# Shaping a minibinder against a Roseovarius metalloprotease

The target is a metalloprotease from Roseovarius, and the sequence shown may be just one domain of it. The binding site consists of one face of a helix and the loops and strand beside it.

Target sequence: MRQSPAQITRHLGVALGLALLSLTPRAASADTGQSPIVLCGSDAGFDLHSLTLEQSTGTPALDRALIQELHAQSAFFGVRPAFYLYSDGIQNAMATPEIFPKTPGTDGTVLYQMDLLSEHLTSAHWGGSIVAGVIAHEFAHIMQFSDPARYSRLLDHHGTVKFLELHADFMAGYYMGTKFADKPQDLETLARKIFELGDNNFTSIGHHGTPEERHVALRAGFRYYLQHPQNDVTAALAEGEAFVTSVFAAY

Starting minibinder, 66 residues long: ERLVLPPNSDFYISPSGWDEDGNLVVLITVFDPDDPDDNETYLYRYVPDDDGELDLDDPARFRRVP

Predicted structure:
């Protein structure tokens, strides 16, 4: 079996978990970005504290590959969230500004459901790329939590989380530029393969963007990286906000 | 303390987080390959060398978190 860490790194792509998940954080319309919230998973598994959190996949080679990917993303984005797995909740990936006692001194927490992780990794051509893209989207939320002014601007525009999610897609696309700059057709193929029509909640379309809107945002972030390959995340965060608020503004 | 592997032991690493100074923190399980159920898991801080590349196979790169 070709489950080496190098193979996981080579198959990076767009977060399939975003297409599978309802992304409607409860009460996000009332938040100013200063309270602990859960993005990407609040409707689907909103009792975060009922989950049994784990830190190992049970597969040493996969755990090593995750450490390498998390380290690379922390260096790229400049944030250091904790990472947990869980098996006893809905299949989702999530981000929260909450710092759990087991991992003090972190910038919040990223969570990934273990069966979902396994499903993404067994995708025939894109497993490691899907996982990297899902994690990058959640790291983008960690960056949003660390900038309350931007968080509030993106949340208050519609009173929903749609622009926060599309901004995270832009930032994931920007990060994926580091891995796909010399093979942009592979990213386009991955993005098309990842976007799933399995949105189970019609209100999430009004709050999270359509699969097409998410693909547009991710592609825009990737293209921005190709034009500005200096890894200036501060500039990318501002460009992503400008892109999302101008291109997707219905009002 | 530095991670020191006893004779006839091995280890594997699992993700965790970072400490307040921004150092990578991992879980390390040390086990006897002949009796893998007899293992211990502790938090370790990764100490980079001058090249900045991760070397997750070198026990000398890890310091136990108190």
């Amino acid at each position: 079996m070709r489950q080496s860490p190098a193979q996981i790194t080579r198959h990076l792509g767009v977060a399939l978990g975003l297409a599978l998940l309802s992304l409607t954080p409860r009460a996000a319309s009332a938040d100013t970005g200063q309270s602990p919230i859960v993005l990407c998973g609040s409707d689907a598994g909103f009792d975060l504290h009922s989950l049994t959190l784990e830190q190992s996949t049970g597969t040493p080679a996969l755990d090593r590959a995750l450490i390498q990917e998390l380290h690379a993303q922390s260096a790229f984005f400049g944030v250091r969230p904790a990472f947990y797995l869980y098996s006893d909740g809905i299949q989702n990936a999530m981000a929260t500004p909450e710092i759990f006692p087991k991992t003090p001194g972190t910038d919040g927490t990223v969570l990934y459901q273990m069966d979902l992780l396994s499903e993404h990794l067994t995708s025939a051509h894109w497993g490691g790329s899907i996982v990297a893209g899902v994690i990058a989207h959640e790291f983008a939320h960690i960056m949003q939590f660390s900038d309350p002014a931007r968080y509030s601007r993106l949340l208050d525009h519609h009173g929903t989380v749609k622009f926060l999610e599309l901004h995270a897609d832009f930032m994931a696309g920007y990060y994926m530029g580091t891995k796909f700059a010399d093979k942009p057709q592979d990213l386009e193929t991955l993005a098309r393969k990842i976007f799933e029509l399995g949105d189970n909640n019609f209100t999430s379309i009004g709050h999270h963007g359509t699969p097409e809107e998410r693909h547009v945002a991710l592609r825009a972030g990737f293209r921005y990286y190709l034009q500005h390959p200096q890894n200036d995340v501060t500039a990318a965060l501002a460009e992503g906000e400008a892109f999302v608020t101008s291109v997707f503004a219905a009002y | 303390e530095r991670l020191v592997l006893p004779p006839n032991s091995d280890f594997y690493i699992s993700p965790s987080g970072w400490d307040e100074d921004g150092n990578l923190v991992v879980l390390i399980t040390v086990f006897d390959p002949d009796d893998p159920d007899d293992n211990e898991t502790y938090l370790y801080r990764y100490v980079p060398d001058d090249d900045g590349e991760l070397d997750l196979d070198d026990p000398a790169r890890f310091r136990r978190v108190p």

At the start, the binder's Y12 lies against P60 of the target helix, and its I13, P15, V26 and L56 gather around target I67. Binder S14 forms a hydrogen bond to target D63, and binder D57 a salt bridge with target R64. Farther along, the binder's L24 and L54 meet target H71, while its W18 reaches the end of the helix and the following loop.

All structures and binding effects described here are computed, and none is measured. Each design is made from, and compared with, the best one so far, called the incumbent.

## The target helix and the loop before it

What happens when I13P puts a proline in the binder's first strand?

The mutation is predicted to strengthen binding, and this design becomes the incumbent. Proline rests against target I67, as isoleucine does. Elsewhere, binder P15 gains contact with target L70, while binder L24 loses target H71. Proline restricts the backbone, so it may help set the following loop against the helix.

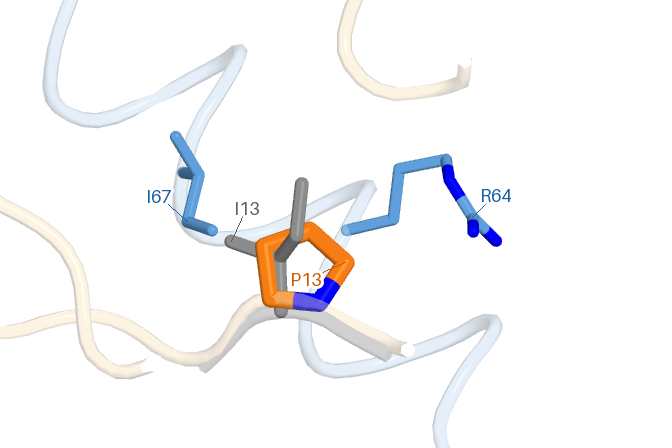
I13P near target R64 and I67, with the old side chain in gray, the new one in orange and target residues in blue. Each close-up shows one of several predicted models, with close polar atoms joined by dashes; the description keeps to bonds found in a majority of the models.

How does P15N, in the adjoining binder loop, fare?

It is predicted to weaken binding greatly. In the incumbent, P15 nestles among target D63, L66, I67, L70 and F83, a mostly nonpolar patch. The variant cannot be placed reliably on the target, so its contacts are unknown. A polar amide would plausibly give up water here without finding enough hydrogen-bond partners.

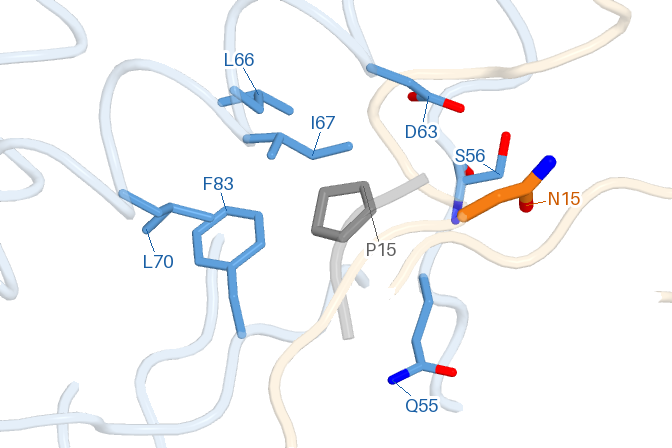
P15N laid onto the earlier design's pose, with target residues including D63, L66, I67, L70 and F83.

What comes of making S16G+L27I together?

The pair is predicted to improve binding, and both mutations carry forward. Binder S16 hydrogen-bonds to target Q55 and, backbone to backbone, to F83, whereas G16 only grazes Q55 and T103. In the second strand, I27 keeps leucine's contact with Q55. The backbone of binder G22 gains a hydrogen bond to target R80 and binder L56 reaches target Q68, but binder P15 loses F83. These mixed changes do not clearly explain the gain, and neither mutation can be credited alone.

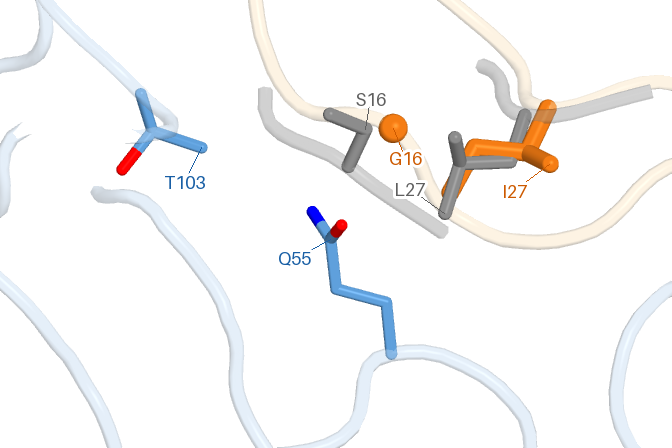
S16G+L27I beside target Q55 and T103.

What does L56M do in another of the binder's loops?

A large loss of binding strength is predicted. L56 lies along target R64, I67 and Q68, but the methionine design has no dependable bound arrangement to compare. Branched leucine may fit this surface better than a longer, more flexible chain.

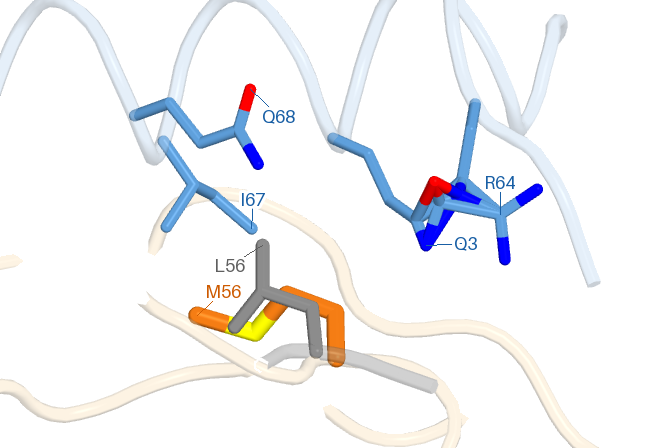
L56M with target R64, I67 and Q68 nearby.

How does the binder respond to P15L?

This mutation is predicted to impair binding severely. P15 now touches target D63, I67 and L70, and with leucine the binder's placement becomes uncertain. Since leucine is also nonpolar, proline's compact shape or its hold on the backbone probably matters.

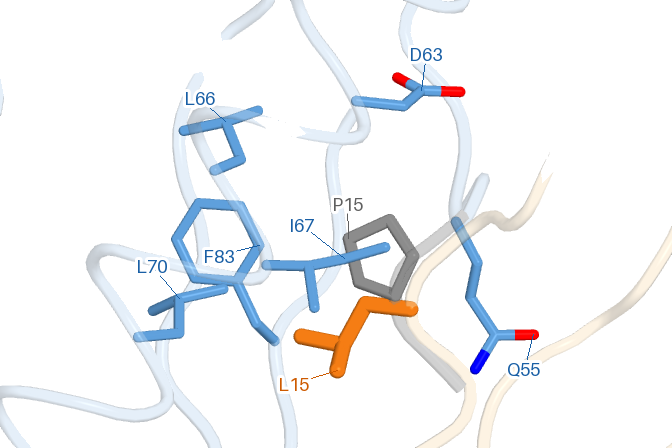
P15L among target residues including D63, I67, L70 and F83.

## A binder loop outside the contact surface

Does P33I make a difference?

It is predicted to strengthen binding and joins the incumbent. Neither proline nor isoleucine at this position makes lasting contact with the target. Elsewhere, the backbone of binder G16 gains a hydrogen bond to target Q55, and binder L56 loses target Q68. The effect may be indirect, and the contacts do not establish its cause.

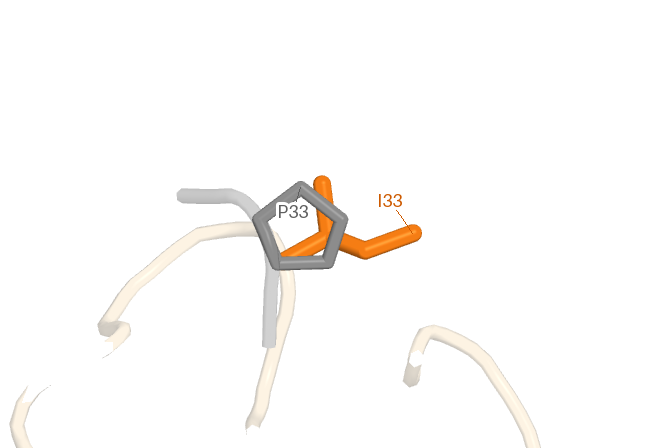
P33I, with no target residue close enough to be drawn.

## Binder loops along the helix face

What follows when P15R introduces a positive charge?

Predicted binding weakens sharply. Proline's contacts with target D63, I67 and L70 give way to a complex too uncertain to interpret. Arginine could in principle pair with D63, but its length and charge probably suit the nonpolar neighbors poorly.

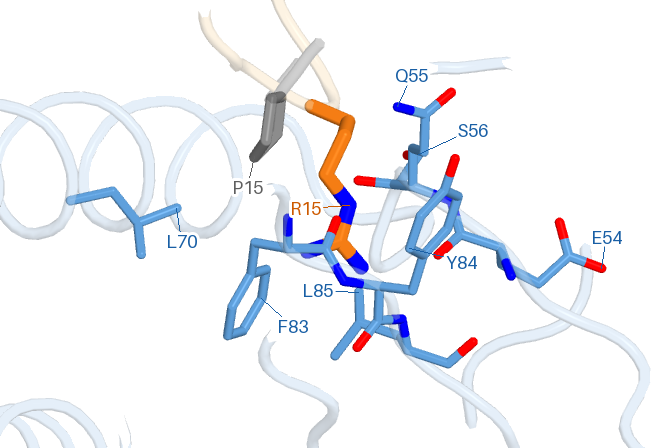
P15R laid onto the earlier design's pose, with target residues including E54, Q55, L70 and F83.

What is the effect of L54H?

It is predicted to impair binding by a wide margin. Binder L54 leans against target Q68 and H71, and no trustworthy placement emerges for the histidine design. Even polar side chains offer surfaces that leucine can cover, and a flat, more polar ring may match them less well.

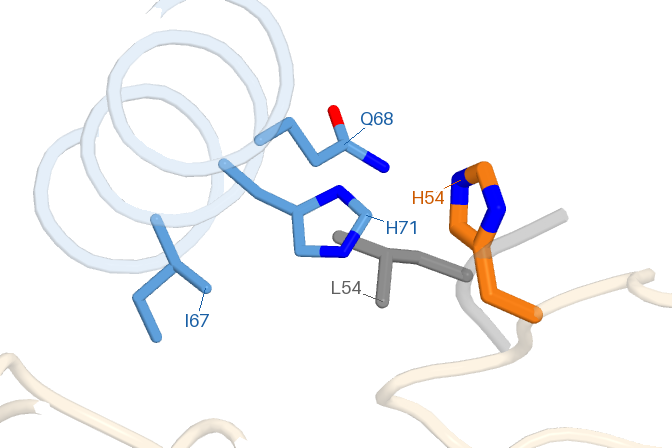
L54H laid onto the earlier design's pose, beside target I67, Q68 and H71.

And L54Y, at the same position?

This design is also predicted to bind far more weakly. Its position on the target is unresolved, so what replaces leucine's contacts with Q68 and H71 is unknown. Together, the histidine and tyrosine results suggest that this spot prefers an aliphatic side chain to an aromatic ring.

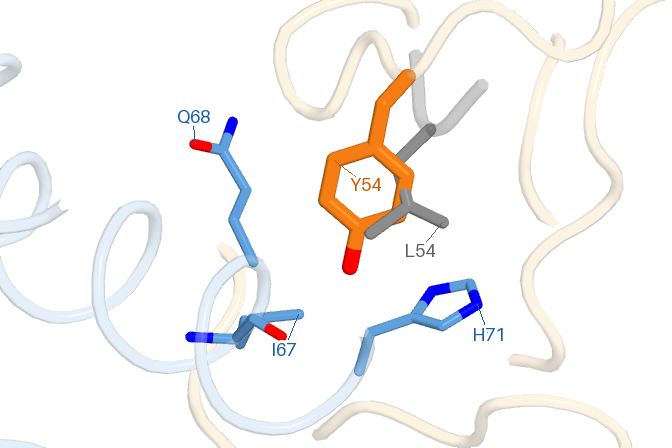
L54Y beside target I67, Q68 and H71.

How does L56M behave now that the incumbent carries P33I?

It is again predicted to weaken binding, though less drastically. This time M56 can be placed, and it touches target R64 and I67 just as leucine does. The contacts do not explain the loss, but leucine is preferred in both backgrounds.

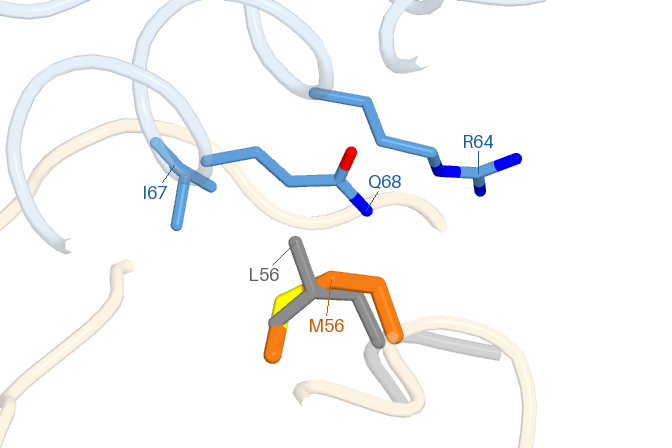
L56M near target R64, I67 and Q68.

Where does P15M leave the design?

Binding is predicted to be much weaker. Methionine keeps proline's contacts with target I67 and L70 but not with D63, and binder V26 loses its contact with I67. The larger side chain may disturb the fit around the helix, in keeping with the other replacements of P15.

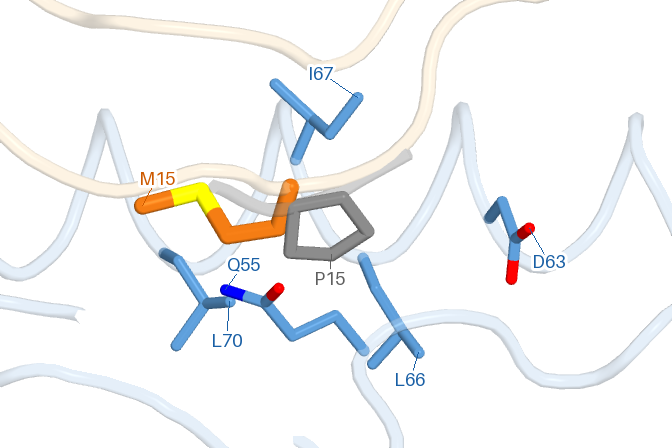
P15M with target Q55, D63, L66, I67 and L70.

## The target's flanking loops

What happens when I27N places an amide in the binder's second strand?

It is predicted to strengthen binding greatly, and the design becomes the incumbent. Isoleucine simply rests against target Q55, whereas asparagine hydrogen-bonds to Q55 and K102. Binder P15 also regains target L66 and F83, and the backbone of binder G16 bonds with that of F83. An amide can donate and accept hydrogen bonds, which likely suits these polar partners and may help seat the nearby binder loop.

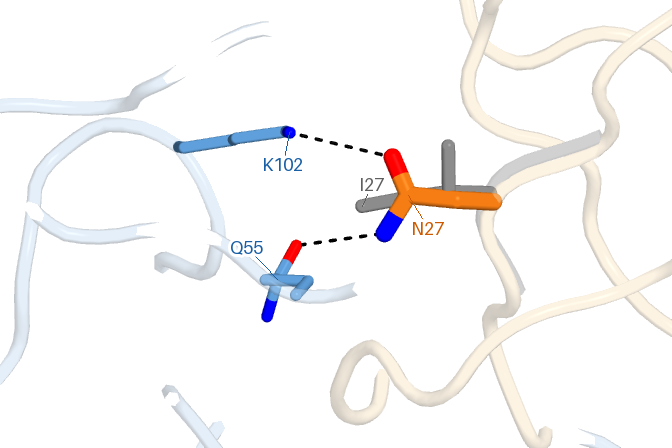
I27N with target Q55 and K102, the old binder laid onto the new pose.

What does G22W bring to the loop before that strand?

The mutation is predicted to impair binding heavily. Glycine only brushes target R80, while tryptophan spreads over G78, V79 and R80. However, binder W18 loses its backbone hydrogen bond with target G105. Glycine may allow a loop shape that tryptophan cannot adopt, at a cost the added contact does not repay.

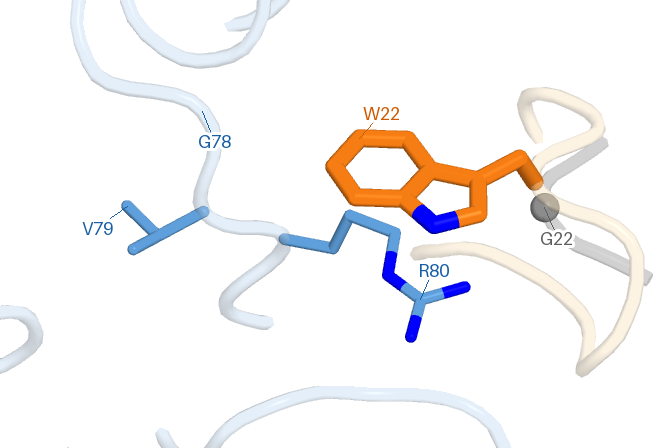
G22W beside target G78, V79 and R80.

## Binder strands facing the helix

How does S14N, exchanging one polar side chain for another, turn out?

It is predicted to weaken binding substantially. Serine sits against target S56 and D63 and hydrogen-bonds to D63. Asparagine touches these and Q55 but lacks that bond. Target K102 also loses its hydrogen bond with binder N27 and its contact with binder L43. The short hydroxyl seems to fit a spacing that the longer amide disrupts.

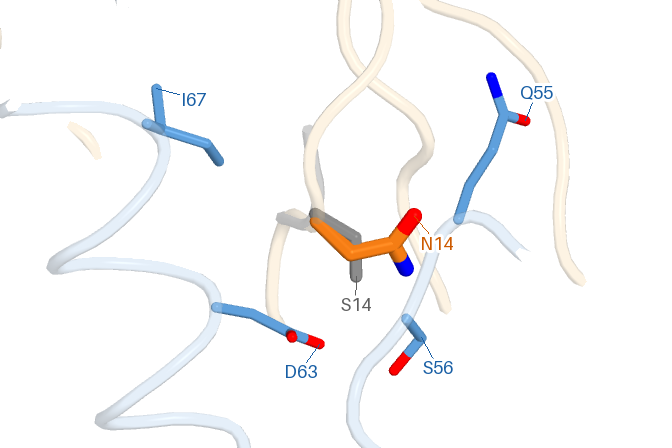
S14N among target Q55, S56, D63 and I67.

What about V26M, in the second strand?

It is predicted to impair binding, so valine stays. Either side chain touches target I67. Binder E20 gains contact with target P104, but the hydrogen bonds from binder G16 to Q55 and from binder N27 to K102 disappear, as does binder W18's contact with target S74. The longer methionine may shift the binder enough to loosen these interactions.

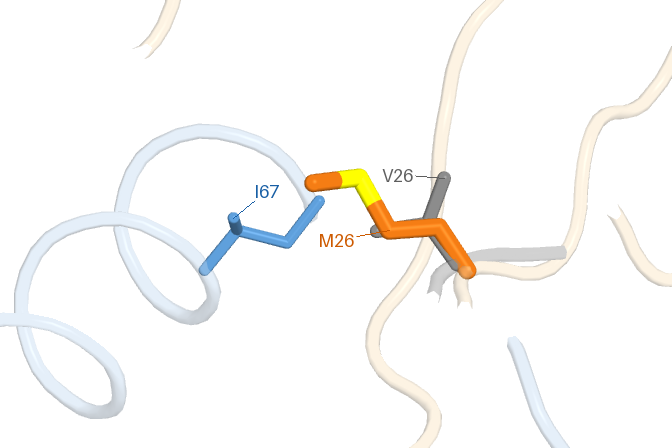
V26M next to target I67.

## The interface as a whole

The best design carries I13P+S16G+L27N+P33I, with position 27 changed by way of isoleucine. It is predicted to bind far more strongly than the start, and its interface is modelled with confidence.

Final sequence: ERLVLPPNSDFYPSPGGWDEDGNLVVNITVFDIDDPDDNETYLYRYVPDDDGELDLDDPARFRRVP

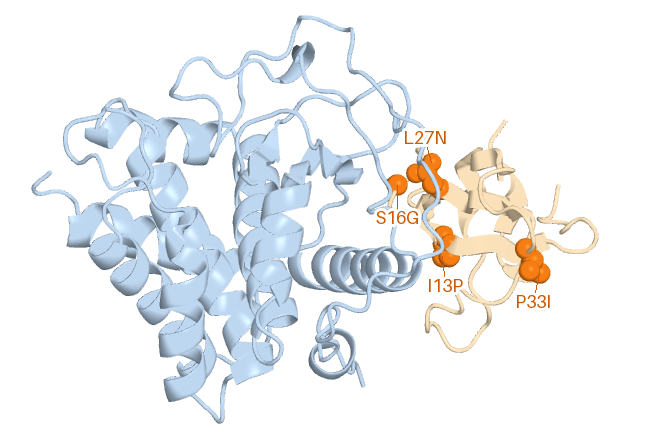
The whole final complex, with the target in pale blue, the binder in pale orange and side chains that differ from the start as orange spheres.

What does this target want from a binder?

The predictions favor compact nonpolar side chains along the target helix. Binder P15 fits the patch formed by L66, I67, L70 and F83, while binder P13, V26 and L56 surround I67 and binder L54 covers Q68 and H71. The binder's Y12, W18, L24, L43 and D57 also meet the target, though no mutation tests them.

Beside this patch, the predictions favor short hydrogen-bonding groups: serine at binder position 14 for target D63, asparagine at 27 for Q55 and K102, and a backbone at 16 that can reach Q55 and F83. They argue against replacing P15, putting aromatic rings at 54 or methionine at 26 or 56, and enlarging S14 or G22, even when the larger residue touches more of the target.